Researcher: The target is a ferritin/DPS protein domain-containing protein: MATEFKDEINSNKPAAIFALMLLHEVTNAHLLHWATNSFSKHEALGEFYDSLNDKADAYVEAYMGKYGQLKIDGYPEVYSLPNTDEVAHLEDFSNNVKKVRGMLPQDSELNNLVDEIADLIDGTLYKLRFLK

The starting nanobody, numbered sequentially along the chain, is: QVQLQESGGGLVQAGGSLRLSCAASGSSFTFDVMDWDRQAPGKQRELVATISESGRPNYADSVKGRFTISRDNAKNTVYLQMNSLKPEDTAVYYCNAMELRLGPGPKNYWGQGTQVTVSS

Modeller: Every structure and binding outcome here is a computed prediction, and none is a measurement.

Researcher: What does V33I/G105Q do? The binder's V33, in CDR1, rests against the target's M103, while G105 in CDR3 has no lasting contact.

Modeller: Predicted binding is essentially unchanged, so the starting design stays the baseline. I33 touches the target's K99, V100 and M103, and Q105 reaches its H24. However, the pose shifts and the binder's D32 and M98 give up contacts, which may offset the gains.

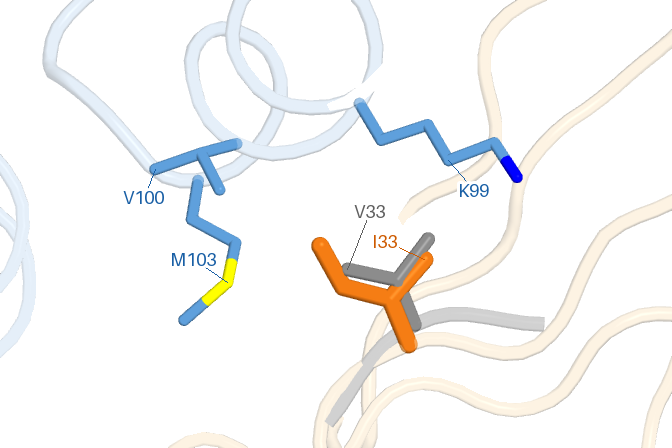
V33I beside the target's K99, V100 and M103, with the old side chain gray, the new one orange and target residues blue. In every panel, a dashed line is a polar contact in that particular model; the description keeps to bonds found in a majority of the models.

Researcher: And L102Y/P104R in CDR3? L102 lies against the target's I17, and P104 grazes its S80.

Modeller: The modelled interaction gets stronger, and this mutant becomes the baseline. Y102 spreads across the target's K13, I17, L20 and G74, while R104 only brushes its E77. The aromatic ring plausibly covers more of this largely nonpolar patch, though the two mutations can't be separated.

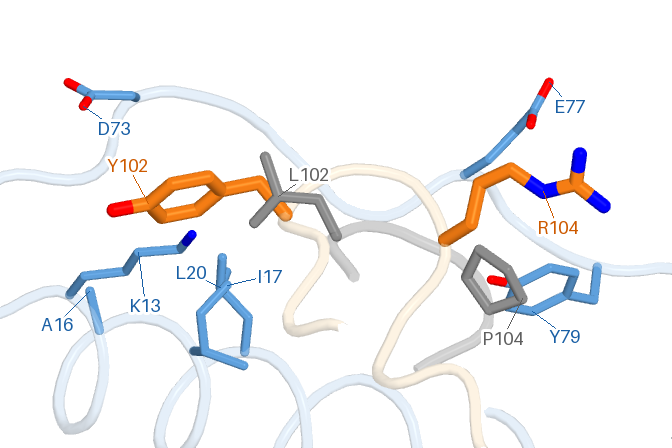
L102Y/P104R among target residues including K13, I17, L20 and E77.

Researcher: The binder's N96, in CDR3, hydrogen-bonds to the target's K99. What about N96L?

Modeller: That is predicted to weaken binding, so it is dropped. Leucine hardly contacts K99, and the binder's R56 loses a hydrogen bond to the backbone of the target's L104. A nonpolar side chain is probably a poor neighbor for the lysine's charged tip.

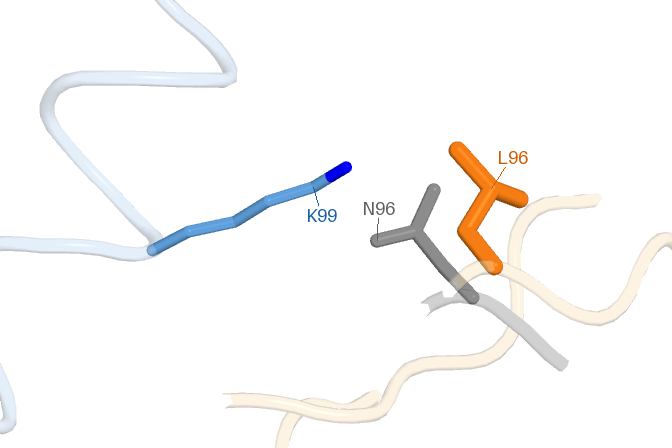
N96L next to the target's K99.

Researcher: Suppose that asparagine changes along with CDR3's L100, which touches the target's P14, I17 and M103: N96I/L100F.

Modeller: The pair is predicted to destabilize the complex severely. No reliable pose emerges, so there are no new contacts to read. Isoleucine may share leucine's problem at position 96, and phenylalanine might crowd its site, but either could be responsible.

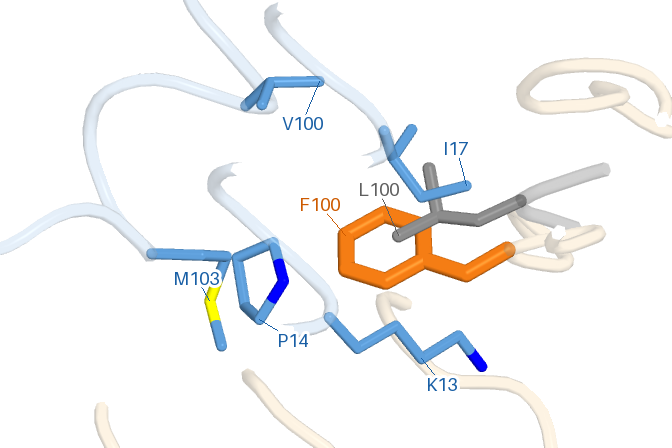
L100F with the target's K13, P14, I17, V100 and M103.

Researcher: How about L100K/Y102I? Both baseline residues lie on the target's I17, with Y102 also covering its K13, L20 and G74.

Modeller: Predicted binding is greatly reduced, and the binder can't be placed with confidence. Putting a charge against nonpolar residues while removing the neighboring ring could undermine this whole patch.

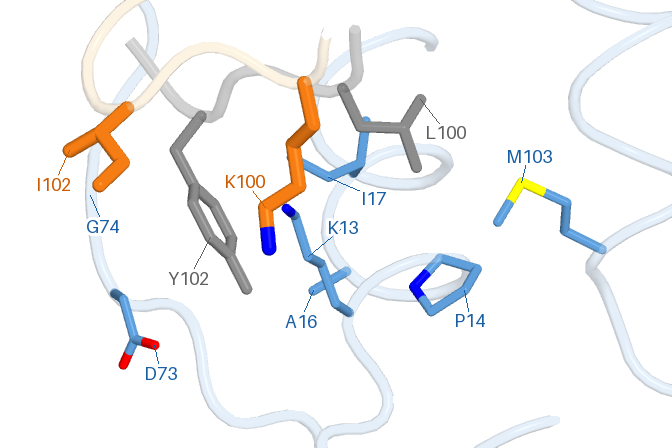
L100K/Y102I laid onto the earlier design's pose, near target residues including P14, I17 and M103.

Researcher: D35 in CDR1 packs against the target's K99 and forms a salt bridge with it. What happens with D35E?

Modeller: It is predicted to be very harmful. The salt bridge and packing survive, and the binder's N108 even gains a hydrogen bond to K99, although framework residue L47 loses touch with that lysine. These contacts don't account for so large a drop. Perhaps the longer acid fits the space poorly.

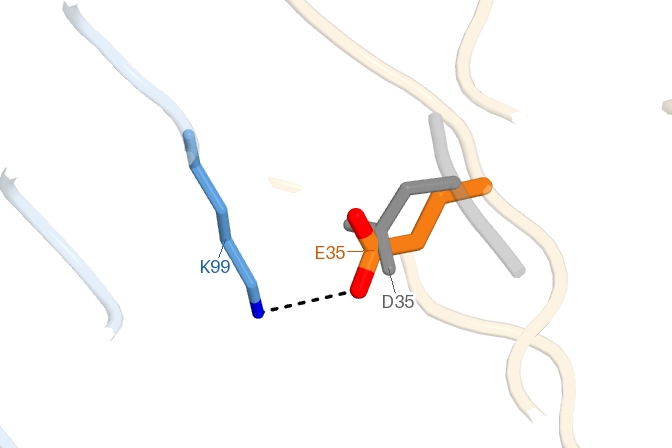
D35E beside the target's K99.

Researcher: What of E99K, at a CDR3 position with no stable target contact?

Modeller: The modelled interaction gets weaker, and the baseline stands. The binder's new lysine comes near the target's K13, so repulsion between like charges is a likely cause.

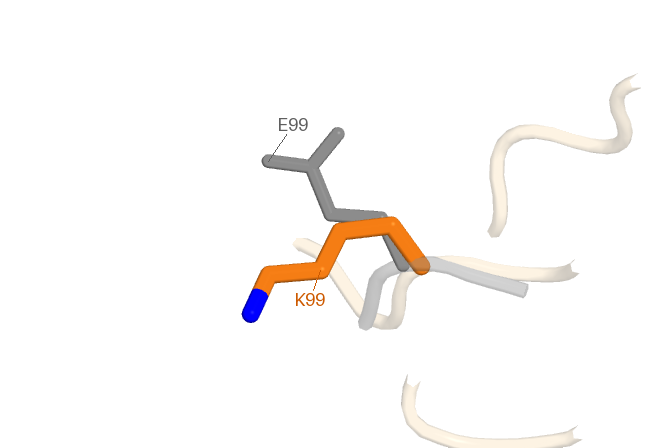
E99K, with no target residue close enough to be drawn.

Researcher: Take T30I/G105Q. Neither T30 in CDR1 nor G105 in CDR3 holds a steady contact.

Modeller: This mutant is predicted to stabilize the complex and becomes the baseline. I30 stays out of contact, but Q105 packs against the target's H24 and hydrogen-bonds to it and to the backbone of M21. The binder's Y102 trades its K13 contact for a hydrogen bond to the target's D73 backbone, and the binder's N96 lets go of K99.

Glutamine's amide, which both donates and accepts hydrogen bonds, looks like the source of the gain. Still, it is never tested alone, and it brings no net benefit alongside V33I in the starting design.

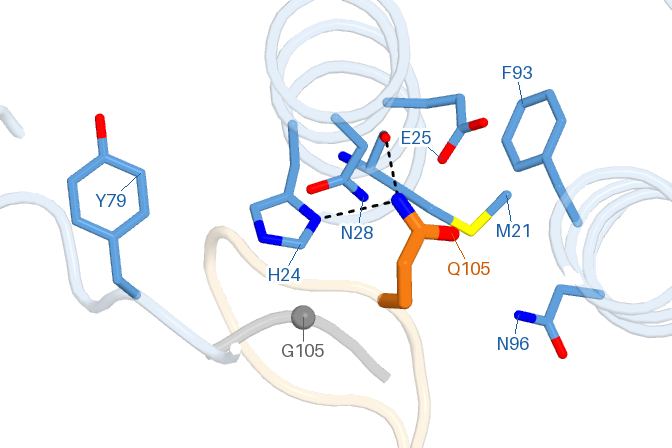
G105Q among target residues including M21, H24, F93 and N96.

Researcher: What about D35T/N108S? D35 has its salt bridge to the target's K99, and N108 in CDR3 hydrogen-bonds to the target's N96.

Modeller: Together they are predicted to weaken binding sharply. T35 still touches K99 but has no charge to pair with it, and the shorter S108 scarcely reaches the target's N96. The binder's N96 regains its bond to K99, apparently without compensating. Taken with D35E, this suggests position 35 needs both aspartate's charge and its length, though N108S may contribute.

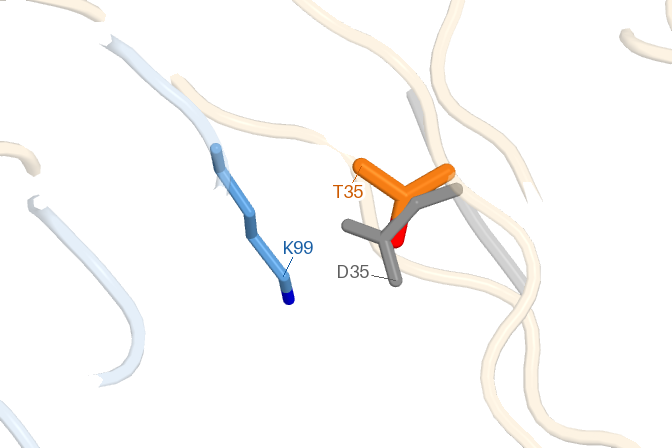
D35T beside the target's K99.

Researcher: And R101T/G103N in CDR3? R101 only brushes the target's I17, and G103 its L20, H24 and Y75.

Modeller: Predicted binding is reduced. Both new side chains make only glancing contacts, while the binder's Y102 loses its hydrogen bond to the D73 backbone and Q105 loses one to H24. Glycine may allow a loop shape that positions those neighbors, but R101T could also matter.

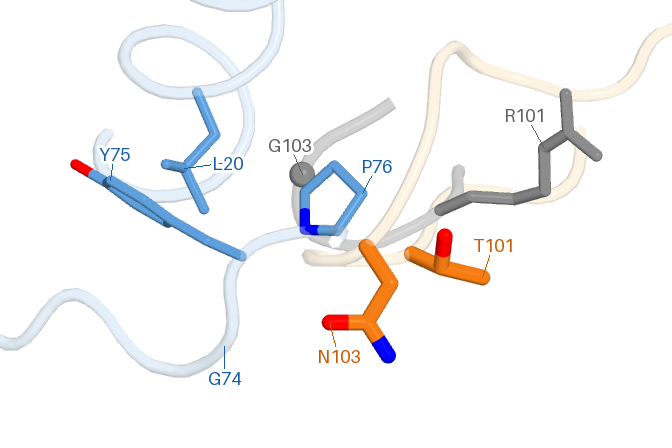
R101T/G103N near the target's L20, G74, Y75 and P76.

Researcher: D32 in CDR1 sits against the target's M103. How does D32Q fare?

Modeller: It is predicted to be harmful. Q32 keeps that contact, and hydrogen bonds shuffle elsewhere: the binder's Q105 loses one to the target's H24, while its G103 backbone gains one. The contacts offer no clear explanation.

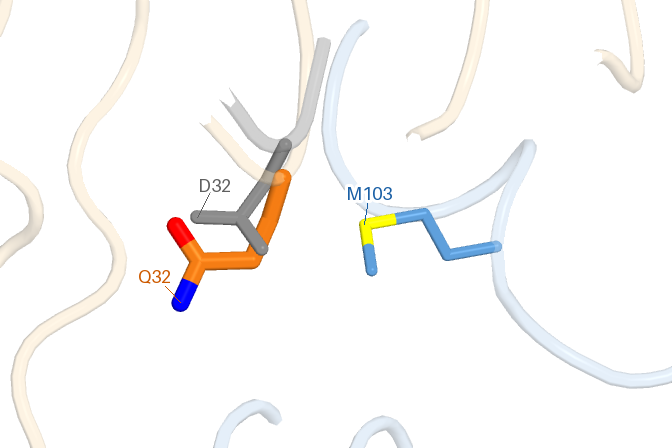
D32Q beside the target's M103.

Researcher: Consider G103M/P106N in CDR3. The glycine makes only light contacts, and P106 nestles against the target's M21 and N96.

Modeller: The modelled interaction gets much weaker. M103 of the binder packs against the target's G74, but N106 only skims its surroundings. The binder's Q105 loses its bond to the M21 backbone, and framework residue D37 loses a salt bridge to the target's K99. Replacing a flexible glycine and a rigid proline together probably reshapes the loop.

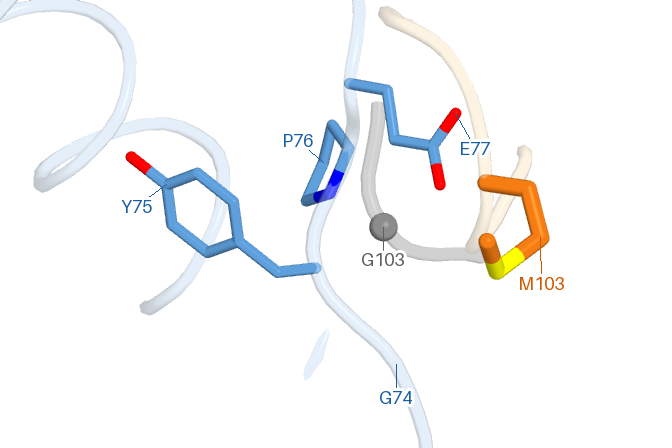
G103M near the target's G74, Y75, P76 and E77, with the old binder laid onto the new pose.

Researcher: What does M98E/R104H do in CDR3? M98 lies across the target's N96, K99 and V100, and R104 now rests on its H24.

Modeller: It is predicted to destabilize the complex badly, leaving no trustworthy pose. Burying a carboxylate where methionine sat could be costly even beside a lysine, and histidine lacks arginine's reach. The blame can't be divided.

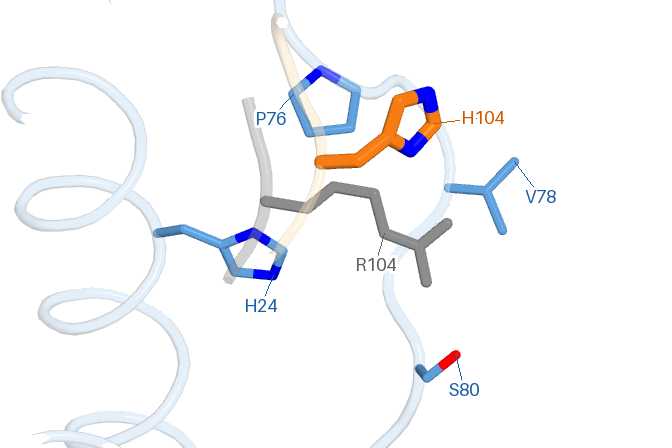
R104H with the target's H24, P76, V78 and S80.

Researcher: And S52T/P106I? S52 in CDR2 just grazes the target's M103, while P106 touches its M21 and N96.

Modeller: Predicted binding is reduced, so neither is kept. T52 packs against the target's G102 and M103, and the binder's V33 and R56 add contacts. But I106 no longer touches M21, and the salt bridge from the binder's D37 to K99 disappears again. Proline's constraint on the loop may be worth more than the extra packing.

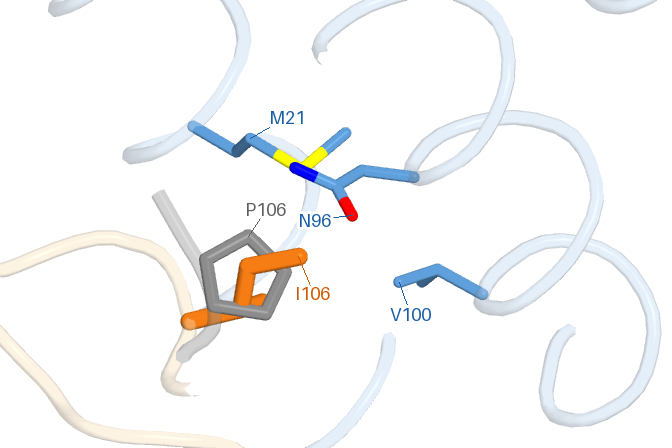
P106I with the target's M21, N96 and V100.

Researcher: What about V33I by itself on the current baseline, where the valine still touches the target's M103?

Modeller: Here it is predicted to be helpful, and it joins the baseline. I33 contacts the same methionine, and the gains appear in CDR3: Q105 hydrogen-bonds to the target's N96, and N108 to its N95. The slightly larger side chain may seat the binder better. Its earlier pairing with G105Q is neutral, so the benefit seems to depend on the surrounding sequence.

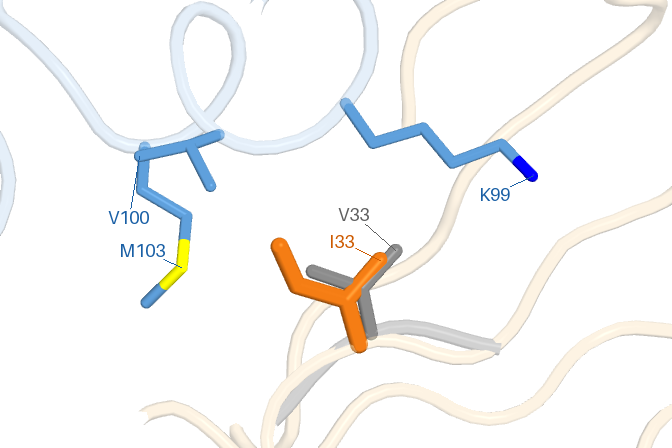
V33I beside the target's K99, V100 and M103.

Researcher: How about R101V/Q105E? R101 has no persistent contact. Q105 hydrogen-bonds to the target's H24, N96 and M21 backbone, and packs against H24 and F93.

Modeller: This mutant is predicted to weaken binding greatly. V101 makes no steady contact, and E105 swaps glutamine's network for a hydrogen bond to the target's N28. The binder's Y102 and N108 also lose contacts, with the target's F5 and N95 respectively. Glutamate's side chain can't donate a hydrogen bond to a backbone carbonyl, which is a likely cause, although R101V isn't ruled out.

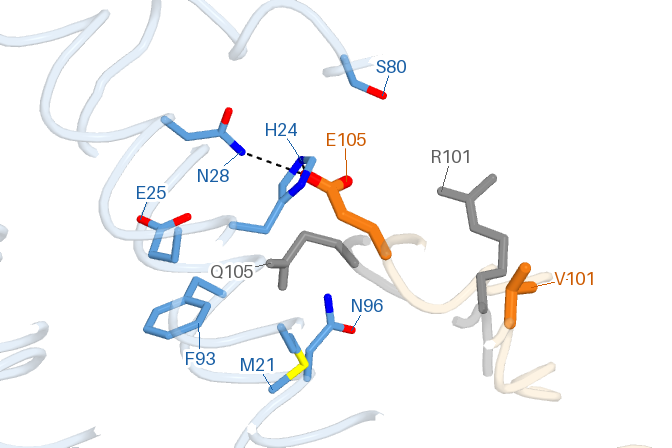
R101V/Q105E near target residues including M21, H24, N28, F93 and N96.

Researcher: And P106R, replacing the proline that sits against the target's M21 and N96?

Modeller: The modelled interaction gets far weaker, with no dependable pose. A long, charged side chain probably fits this spot poorly, and like the other replacements here it removes proline's backbone constraint.

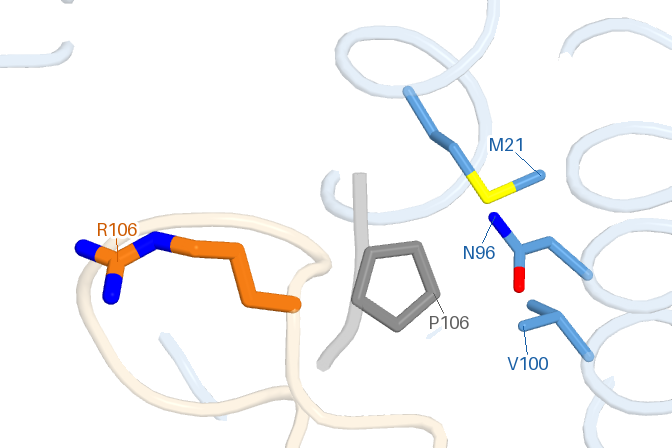
P106R laid onto the earlier design's pose, with the target's M21, N96 and V100.

Researcher: Which design comes out best overall?

Modeller: The one carrying T30I/V33I/L102Y/P104R/G105Q. Its predicted binding is greatly improved over the start, and its interface is modelled with confidence. Its sequence is: QVQLQESGGGLVQAGGSLRLSCAASGSSFIFDIMDWDRQAPGKQRELVATISESGRPNYADSVKGRFTISRDNAKNTVYLQMNSLKPEDTAVYYCNAMELRYGRQPKNYWGQGTQVTVSS

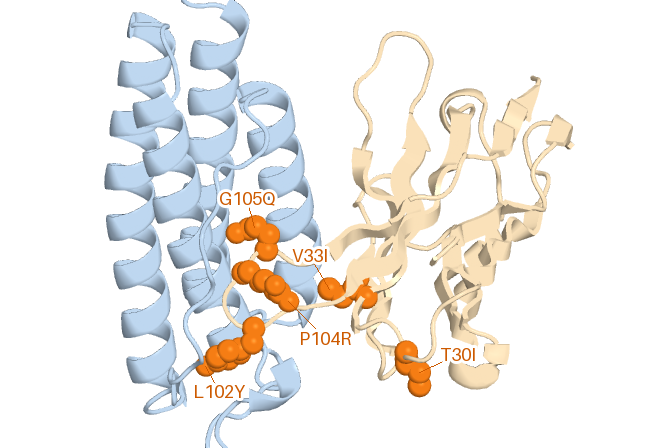
The final complex, with the target pale blue, the binder pale orange and side chains that differ from the start as orange spheres.

Researcher: So what does this target want from a binder?

Modeller: The predictions favor a binder that grips two neighboring helical stretches. On one, the target's K99 pairs with the binder's short acids D35 and D37, with L47 and M98 packed alongside. Aliphatic I33 and L100 cover the target's M103, and N108 offers an amide to its N95 and N96.

On the other, the predictions favor aromatic Y102 over the target's I17, L20 and nearby F5, and R104 lying on H24 while forming a salt bridge with E77. A neutral amide at 105 links the target's M21, H24 and N96, with P106 beside it and G103 probably shaping the loop.

They disfavor lengthening or neutralizing D35, glutamine at 32, nonpolar residues at the binder's 96, lysine at its 99, and replacing P106. Charges at 98, 100 or 105 and side chains at 103 also look unfavorable, though that evidence comes only from paired mutations.